Client: Which surface of the target does the binder cover?

Consultant: A mostly helical face of FliS, a bacterial flagellar secretion chaperone, where hydrophobic side chains lie beside acidic and basic ones.

Client: Here is the target sequence: MAFRKKGLASYGEVSIQAGTAYADSVQLIQMLFDGLIDSLSAAEGQVERNEIEAKGQSLSRATRILLGLQGSLDIEKGGEIAANLADLYDYCTRRLMHANLKNDLEAIQEVKRLISEVREAWAQVPELLQQQQVASVG

And the starting antibody Fv: VH: QVQLQESGPGLVKPSETLSLTCAVSGYSISSGVNWGWIRQPPGKGLEWIGSILHSGSTIYNPSLKSRVTISVDTSKNQFSLKLSSVTAADTAVYYCAGLNSGDLTFSNWGQGTLVTVSS VL: QSVLTQPPSVSAAPGQKVTISCSGSSSNIGILFVSWYQQLPGTAPKRLIYDDDLRPSGIPDRFSGSKSGTSATLGITGLQTGDEADYYCGTFDFKIPNVFGGGTKLEIK

In silico complex, binder last:
Amino acid sequence: MAFRKKGLASYGEVSIQAGTAYADSVQLIQMLFDGLIDSLSAAEGQVERNEIEAKGQSLSRATRILLGLQGSLDIEKGGEIAANLADLYDYCTRRLMHANLKNDLEAIQEVKRLISEVREAWAQVPELLQQQQVASVG
Amino acid sequence: QVQLQESGPGLVKPSETLSLTCAVSGYSISSGVNWGWIRQPPGKGLEWIGSILHSGSTIYNPSLKSRVTISVDTSKNQFSLKLSSVTAADTAVYYCAGLNSGDLTFSNWGQGTLVTVSS
Amino acid sequence: QSVLTQPPSVSAAPGQKVTISCSGSSSNIGILFVSWYQQLPGTAPKRLIYDDDLRPSGIPDRFSGSKSGTSATLGITGLQTGDEADYYCGTFDFKIPNVFGGGTKLEIK
């Protein structure tokens, strides 16, 4: 499944309208992405080592973080971009439920790749905010 | 075995800057761990001051944000807290703590150091 | 006042069970992870529970956590005099990150 880069770039533009409180939210969401990727990486290794109970705990943690990310979306302000992210997070949740039932390493790796693309785009938001703040003042 | 140790002056005059350092041993501070400062006034509860993420970004308690700076010195494997313009209300035990990569709450705590703000 | 509300104190006899509540909101406990900390007199806090209900290595299973809606509960069974301490809930909050409850003093009679 290919990730839509145009949608991710627009995520940063919608968020810039929130001002300084948004800047703190950006870093909090970075922590959630980091936790999600760490949980998926743990589950990946646990499947490879046949550690079924640990894998279940790691995937459960990943799923709860996905729910947190979905809960952080502002559909009213984020419009189509927020709706697309909500759909992506829901898809990832279903894929992780499948991976947990079938010990499907490829499903874990798919979700990790999709989330890594979102995280990479999100990491660019602080630079976008700085550029917008300079342009607004200047 | 990760160990954290706070250090700094135990007495600070009002209006000056409180400056503390947390030495980290048994783990590289530049590895994917987030670091934070928490304080506890005598006989009172815990208050989160702020954190520095492994990316270098900082997040501060909004009630303290205008007075707080947290930074990392990777060459010394330390991170620090500066709290400016202190008053008697800033008297507390100060703890440094770590969050493993992906943790959202603190897992490892230093032993704490009392800082008294008094003339 | 704390974003997370805990009772100021609870008490029980040795061998008994207590629960300590932590009330929050939809922006913290409702969607994110709760931890519980024990602070023995004169010591730093120690994490007893993370991710709502998991125990770090070395924490006995008589300590348990649970969450329902926007409230979390720490349960302690088989109370020992050494359990006399202050207990804090803590969570991640999108509005006020890294928040703690006001603390609950457990007295063993």
């Amino acid at each position: 499944m290919a990730f839509r880069k145009k949608g991710l770039a627009s995520y940063g533009e919608v968020s810039i309208q929130a001002g300084t409180a948004y800047a703190d939210s950006v870093q909090l969401i970075q922590m959630l992405f980091d936790g999600l990727i760490d949980s998926l990486s743990a589950a990946e290794g646990q499947v490879e080592r046949n550690e079924i109970e640990a894998k279940g705990q790691s995937l459960s943690r990943a799923t709860r973080i996905l729910l947190g990310l979905q809960g952080s979306l502002d559909i009213e302000k984020g419009g189509e971009i927020a709706a697309n992210l909500a759909d992506l997070y829901d898809y990832c949740t279903r894929r992780l439920m499948h991976a947990n039932l079938k010990n499907d390493l490829e499903a874990i790796q798919e979700v990790k790749r999709l989330i890594s693309e979102v995280r990479e785009a999100w990491a660019q938001v602080p630079e976008l905010l700085q550029q917008q703040q300079v342009a607004s003042v200047g | 075995q990760v160990q954290l140790q706070e250090s700094g002056p135990g007495l600070v005059k009002p209006s000056e800057t409180l400056s503390l350092t947390c030495a980290v041993s048994g783990y590289s501070i530049s590895s994917g761990v987030n670091w934070g400062w928490i304080r506890q006034p005598p006989g009172k509860g815990l208050e989160w001051i702020g954190s520095i993420l492994h990316s270098g970004s900082t997040i501060y308690n909004p009630s303290l944000k205008s007075r707080v700076t947290i930074s990392v010195d990777t060459s010394k494997n330390q991170f620090s807290l500066k709290l400016s313009s202190v008053t008697a209300a800033d008297t507390a035990v100060y703890y440094c703590a770590g969050l493993n990569s992906g943790d959202l709450t603190f897992s490892n705590w230093g032993q704490g150091t009392l800082v008294t703000v008094s003339s | 006042q704390s974003v997370l509300t805990q009772p100021p104190s609870v008490s029980a006899a040795p061998g008994q069970k207590v629960t300590i509540s932590c009330s929050g909101s939809s922006s913290n406990i409702g969607i994110l992870f709760v931890s519980w900390y024990q602070q023995l007199p004169g010591t730093a806090p120690k994490r007893l529970i993370y991710d709502d209900d998991l125990r770090p290595s070395g924490i006995p299973d008589r300590f348990s956590g649970s969450k329902s809606g926007t409230s979390a509960t720490l349960g302690i069974t088989g109370l020992q005099t050494g359990d006399e301490a202050d207990y804090y809930c803590g969570t991640f909050d999108f509005k006020i990150p890294n928040v703690f409850g006001g603390g609950t003093k457990l007295e063993i009679k």

Consultant: Numbering runs sequentially along each chain. Binder residues carry VH or VL, and all others belong to the target. Every structure and binding change here comes from a model's prediction, not from measurement.

Client: What happens with VH T58L, I59E and S101G plus VL I31T?

Consultant: Predicted binding is much weaker, and the mutant cannot be placed reliably. Originally, VH Ser101 in CDR-H3 hydrogen-bonds to Asp38 and VH Ile59 rests against Gln27, while the other two positions make only faint contact. Losing the serine hydroxyl may matter, but no replacement is isolated.

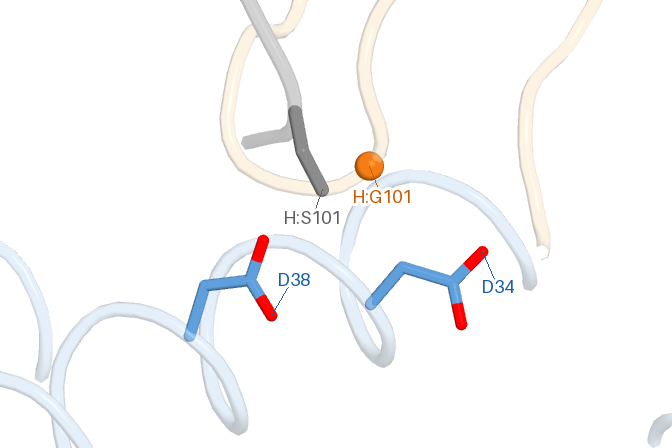
VH S101G near Asp34 and Asp38, with the old side chain gray, the new one orange and target residues blue. Dashes in these pictures mark polar contacts in a single prediction; the discussion ignores those that don't recur across predictions.

Client: And VH N34P and T58Y with VL F33W and D52E?

Consultant: The predicted effect is strongly negative, again without a trustworthy arrangement. In the starting design, VL Phe33 lies against Arg64 and Ile65, and VL Asp52 forms a salt bridge with Arg64. Larger side chains might crowd that spot, or proline might distort CDR-H1.

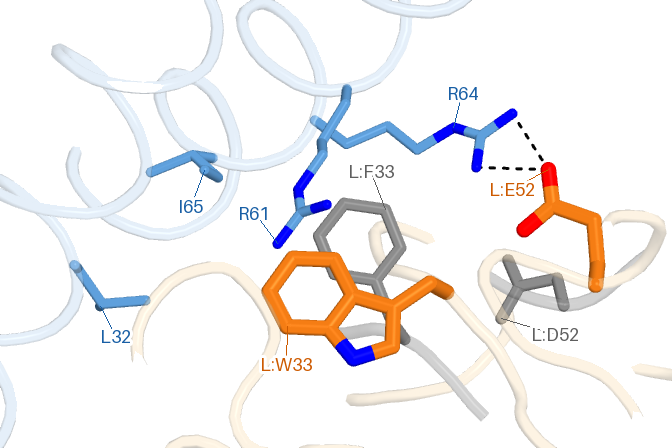
VL F33W and D52E with the target's Leu32, Arg61, Arg64 and Ile65.

Client: What about VL D53S alone?

Consultant: Predicted binding is about the same. Neither side chain at this CDR-L2 position keeps a steady contact with FliS, so the charge seems dispensable. The starting design remains the running best.

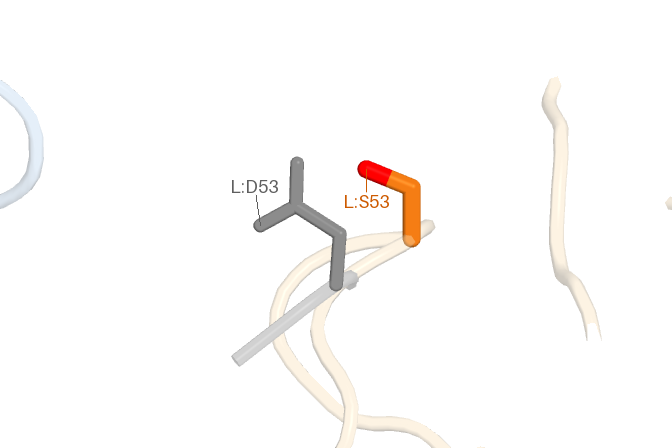
VL D53S, with no target residue close enough to draw.

Client: How does VH G102R fare with VL F33L?

Consultant: It is a far poorer predicted binder, with no dependable geometry to inspect. The backbone of VH Gly102 originally hydrogen-bonds to Asp38 and Arg61. Arginine there could clash or repel Arg61, but swapping out the VL Phe33 ring could also be responsible.

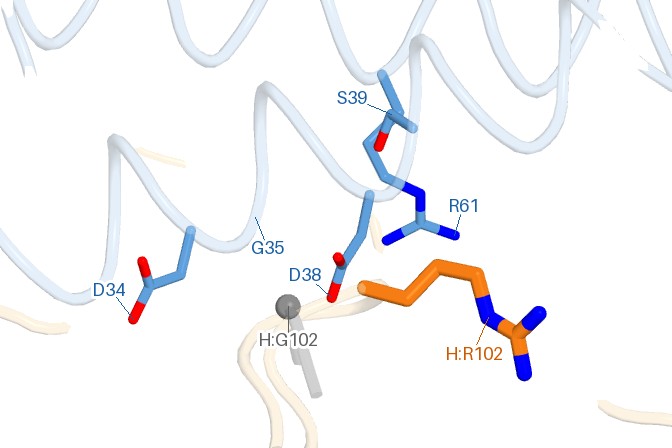
VH G102R with Asp34, Gly35, Asp38, Ser39 and Arg61.

Client: Suppose we combine VH H54K and VL F33M?

Consultant: Predicted binding is stronger, making this the running best. In CDR-H2, VH His54's hydrogen bond to Asp34 gives way to a lysine salt bridge with Asp38, a natural match for this acidic patch. In CDR-L1, VL Met33 keeps the contacts with Arg64 and Ile65 and adds Arg61. VL Ile31 also reaches Leu67, and VL Leu54 reaches Gln57. Either replacement, or both, could account for the gain.

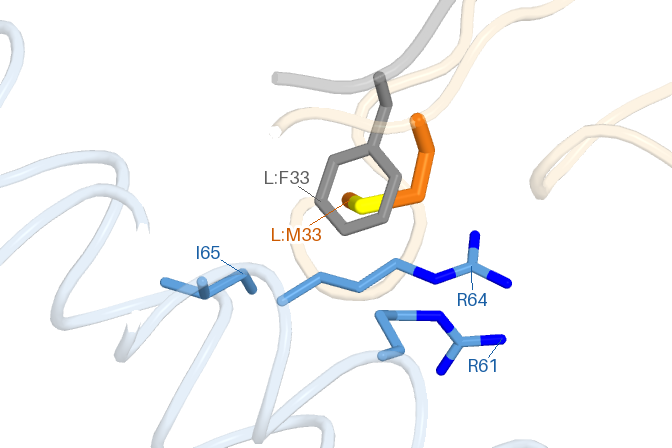
VL F33M beside Arg61, Arg64 and Ile65.

Client: From there, what does VL M33L do?

Consultant: It is predicted to weaken binding sharply. Leucine retains Arg64 but loses Arg61 and Ile65. VH Ile59 also lets go of Leu28 and VL Ile31 of Leu67, although VL Asp51 and VH Asn34 gain contacts. Hydrophobicity alone is evidently not enough: this site probably needs the reach of methionine or phenylalanine, which the shorter, branched leucine lacks.

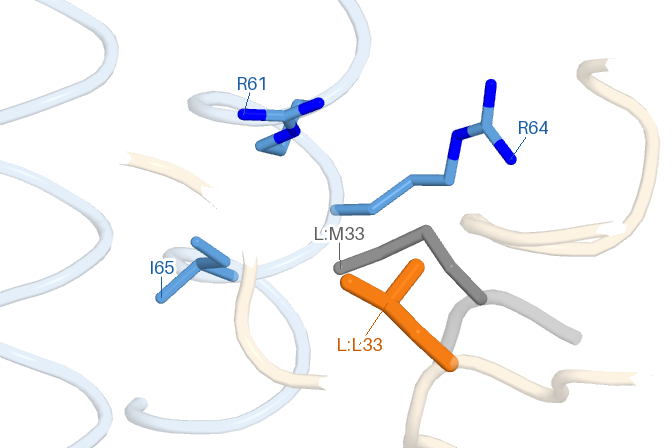
VL M33L beside Arg61, Arg64 and Ile65.

Client: And VH G102S?

Consultant: The predicted effect is positive, so serine joins the running best. Like the glycine before it, it only brushes Gly35, Asp38, Ser39, Arg61 and Ile65, so local contacts do not explain the gain. Elsewhere, VL Phe92 picks up the target's Leu32 and VL Pro97 meets Leu28. Perhaps serine restrains CDR-H3 and subtly changes how the Fv sits.

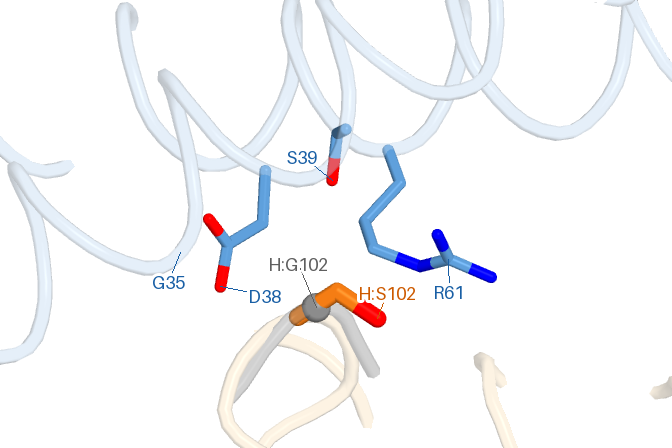
VH G102S with Gly35, Asp38, Ser39 and Arg61.

Client: What about VL I31L, L32F, F92L and F94K together?

Consultant: This mutant is a better predicted binder, and all four replacements carry forward. In CDR-L1, two glancing contacts become closer ones: VL Leu31 lies against Gly71, and VL Phe32 against Gly68 and the target's Leu32. Glycines leave room on a helix for bulky partners.

CDR-L3 gives up contacts. VL Leu92 keeps Leu28 and Met31 but loses the target's Leu32. VL Phe94 covered Leu28, Ile29, Leu32, Gly68 and Ser72, whereas lysine only skims the surface. Meanwhile, VH Leu104 settles against Met31 and the target's Leu32. Hydrophobic coverage seems redistributed among the loops, and no single replacement can claim the benefit.

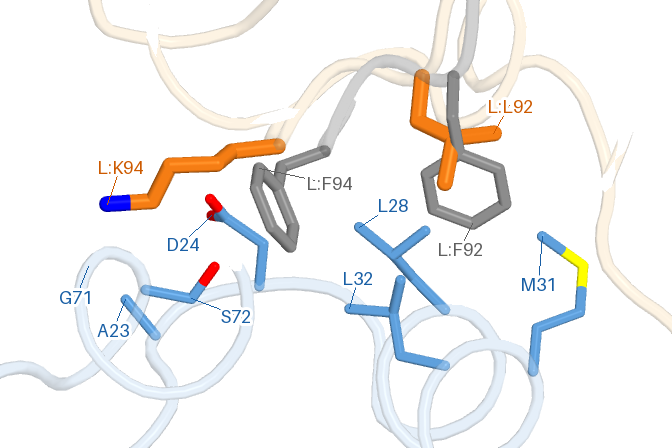
VL F94K and F92L with the target's Ala23, Asp24, Leu28, Met31, Leu32, Gly71 and Ser72.

Client: Does VH I59T with VL D53A change anything?

Consultant: The predicted effect is neutral, and neither is kept. VH Thr59 holds Gln27 but drops Leu28, and VL Ala53 loses a faint touch on Arg64. New contacts from VH Leu53 to Gln30 and VL Lys94 to Asp24 may compensate.

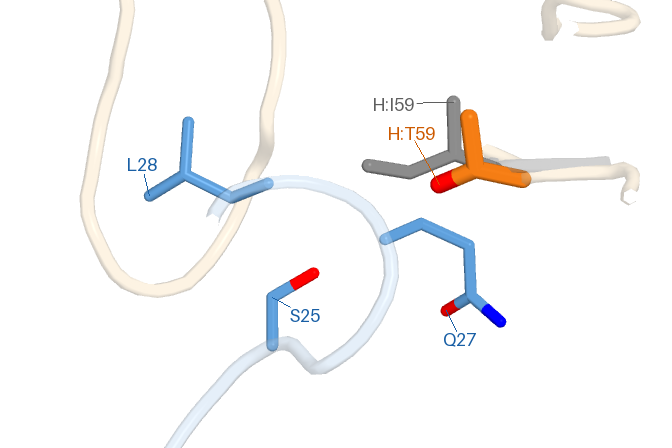
VH I59T near Ser25, Gln27 and Leu28.

Client: How about VH L53N, S55E and L99V with VL L54I?

Consultant: The set is predicted to destabilize the complex. VH Leu53's contact with Met31 and VH Ser55's hydrogen bond to Gln30 both disappear, as does VH Leu99's marginal contact, and VL Ile54 loosens from Gln57. VH Lys54 also loses Asp34 and its salt bridge to Asp38, although VH Ser102 gains a backbone hydrogen bond to Arg61. Plausibly, asparagine suits Met31 poorly and glutamate is unwelcome near the acidic patch, but their effects are not separated.

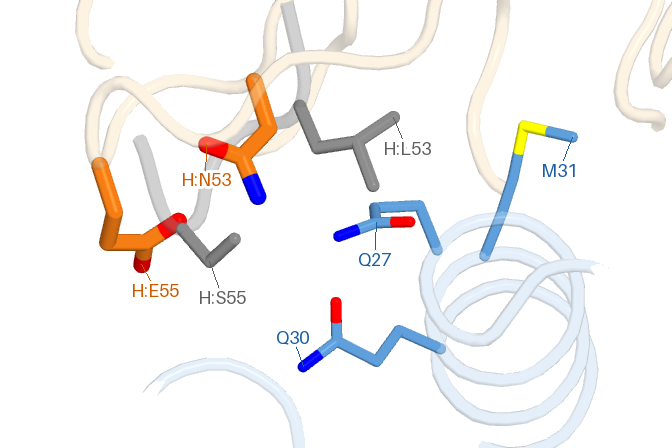
VH L53N and S55E near Gln27, Gln30 and Met31.

Client: And VL D53I?

Consultant: Predicted binding is essentially unchanged, so the running best stands. Aspartate only grazes Arg64, and isoleucine finds no lasting partner. As with serine and alanine, this position seems to contribute little.

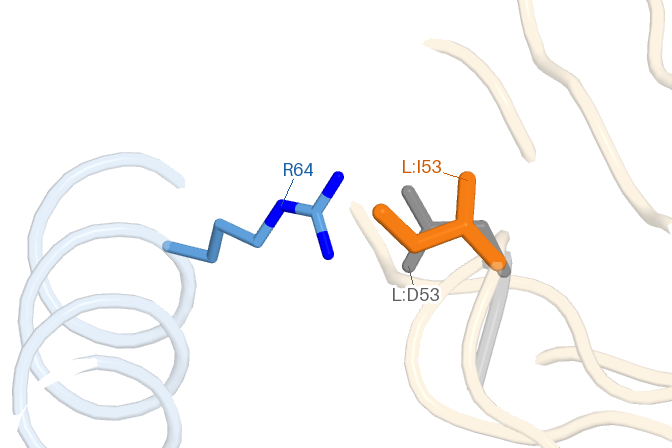
VL D53I near Arg64.

Client: What comes of VH T58P and L99K with VL F32L and N98D?

Consultant: That mutant is a poorer predicted binder. VL Leu32 still meets the target's Leu32 but no longer covers Gly68, which VL Leu31 picks up. VH Leu104 loses both Met31 and the target's Leu32. The other three replaced positions had only slight contacts. Removing the ring may loosen the hydrophobic cluster, though the proline or the new charges near Met31 could too.

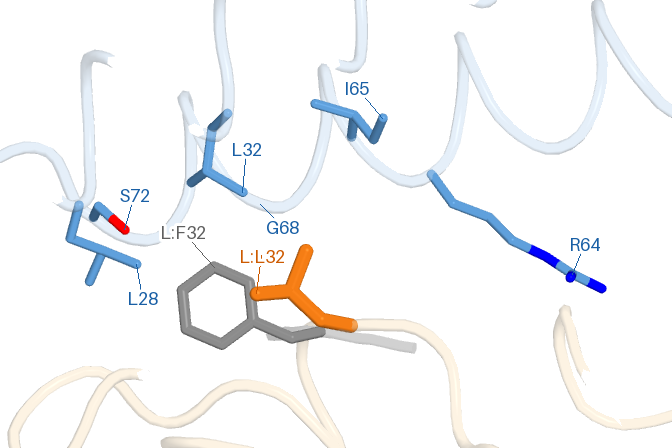
VL F32L with the target's Leu28, Leu32, Arg64, Ile65, Gly68 and Ser72.

Client: What about VH D103S with VL P97T?

Consultant: Predicted binding holds about level, and the running best stays. VH Ser103 has less contact with Arg61 than aspartate had, and VL Thr97 less with Leu28 than proline. VH Ser102 now leans on Arg61, possibly offsetting the loss.

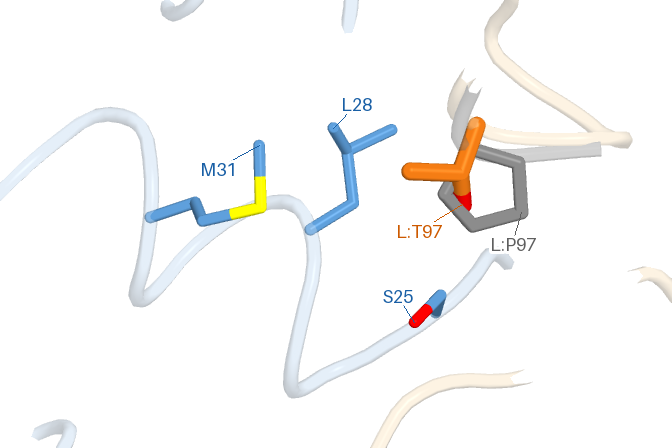
VL P97T near Ser25, Leu28 and Met31.

Client: And VL P97G by itself?

Consultant: There is no clear predicted effect, so proline stays. Glycine hardly reaches Leu28, and VH Leu104 loses the target's Leu32. Neither contact appears essential here.

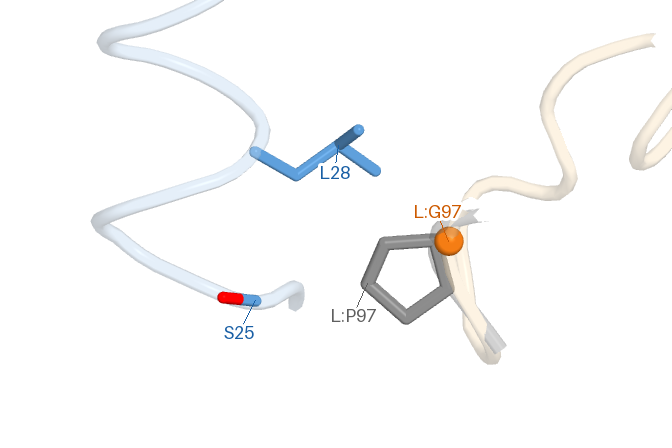
VL P97G near Ser25 and Leu28.

Client: What if VH S102A and D103E accompany VL P97G and N98S?

Consultant: It is a comparable predicted binder and is not adopted. VH Ala102 sits against Asp38, and the longer VH Glu103 forms a salt bridge with Arg61. Both VL positions lose touch with FliS, while VH Leu104 trades the target's Leu32 for Ile65. Gains and losses may cancel; an added salt bridge does not guarantee stronger predicted binding.

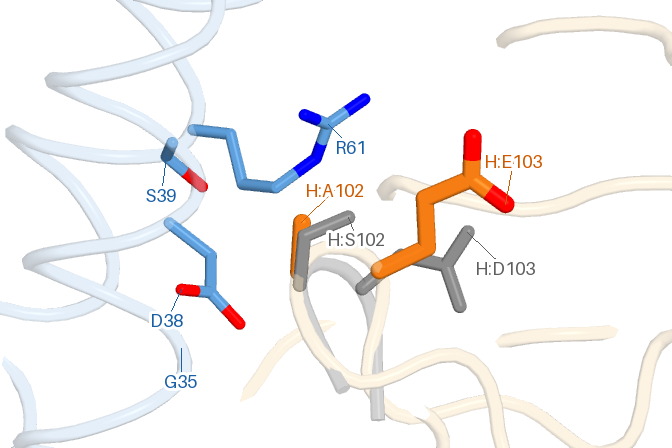
VH S102A and D103E with Gly35, Asp38, Ser39 and Arg61.

Client: Which design is best overall?

Consultant: The one carrying VH H54K and G102S with VL I31L, L32F, F33M, F92L and F94K. Its predicted binding is much stronger than the starting design's, and its interface is modelled with confidence.

Its sequence is: VH: QVQLQESGPGLVKPSETLSLTCAVSGYSISSGVNWGWIRQPPGKGLEWIGSILKSGSTIYNPSLKSRVTISVDTSKNQFSLKLSSVTAADTAVYYCAGLNSSDLTFSNWGQGTLVTVSS VL: QSVLTQPPSVSAAPGQKVTISCSGSSSNIGLFMVSWYQQLPGTAPKRLIYDDDLRPSGIPDRFSGSKSGTSATLGITGLQTGDEADYYCGTLDKKIPNVFGGGTKLEIK

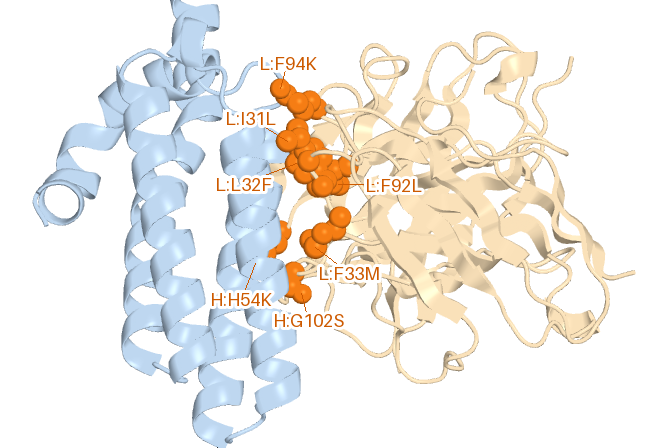
The final complex, with the target pale blue, the binder pale orange and side chains that differ from the start as orange spheres.

Client: So what does this target want from a binder?

Consultant: The predictions favor hydrophobic cover for the target's Leu28, Met31 and Leu32, supplied by VH Leu53, VH Leu104, VL Leu92 and VL Phe32, with that ring and VL Leu31 extending over Gly68 and Gly71. On the acidic side, they favor VH Lys54 at Asp34 and Asp38, supported by hydrogen bonds from VH Ser101 to Asp38 and VH Ser55 to Gln30. On the basic side, VL Asp51 and VL Asp52 pair with Arg61 and Arg64. Several of these preferences rest on modelled contacts and combined replacements.

The clearest single-position lessons are a small residue such as serine at VH 102 and a long hydrophobic one such as methionine at VL 33. VL 53 and VL 97 are tolerant. The predictions argue against leucine at VL 33 and, less certainly, against bulk at VH 102 or polar and charged replacements around Met31.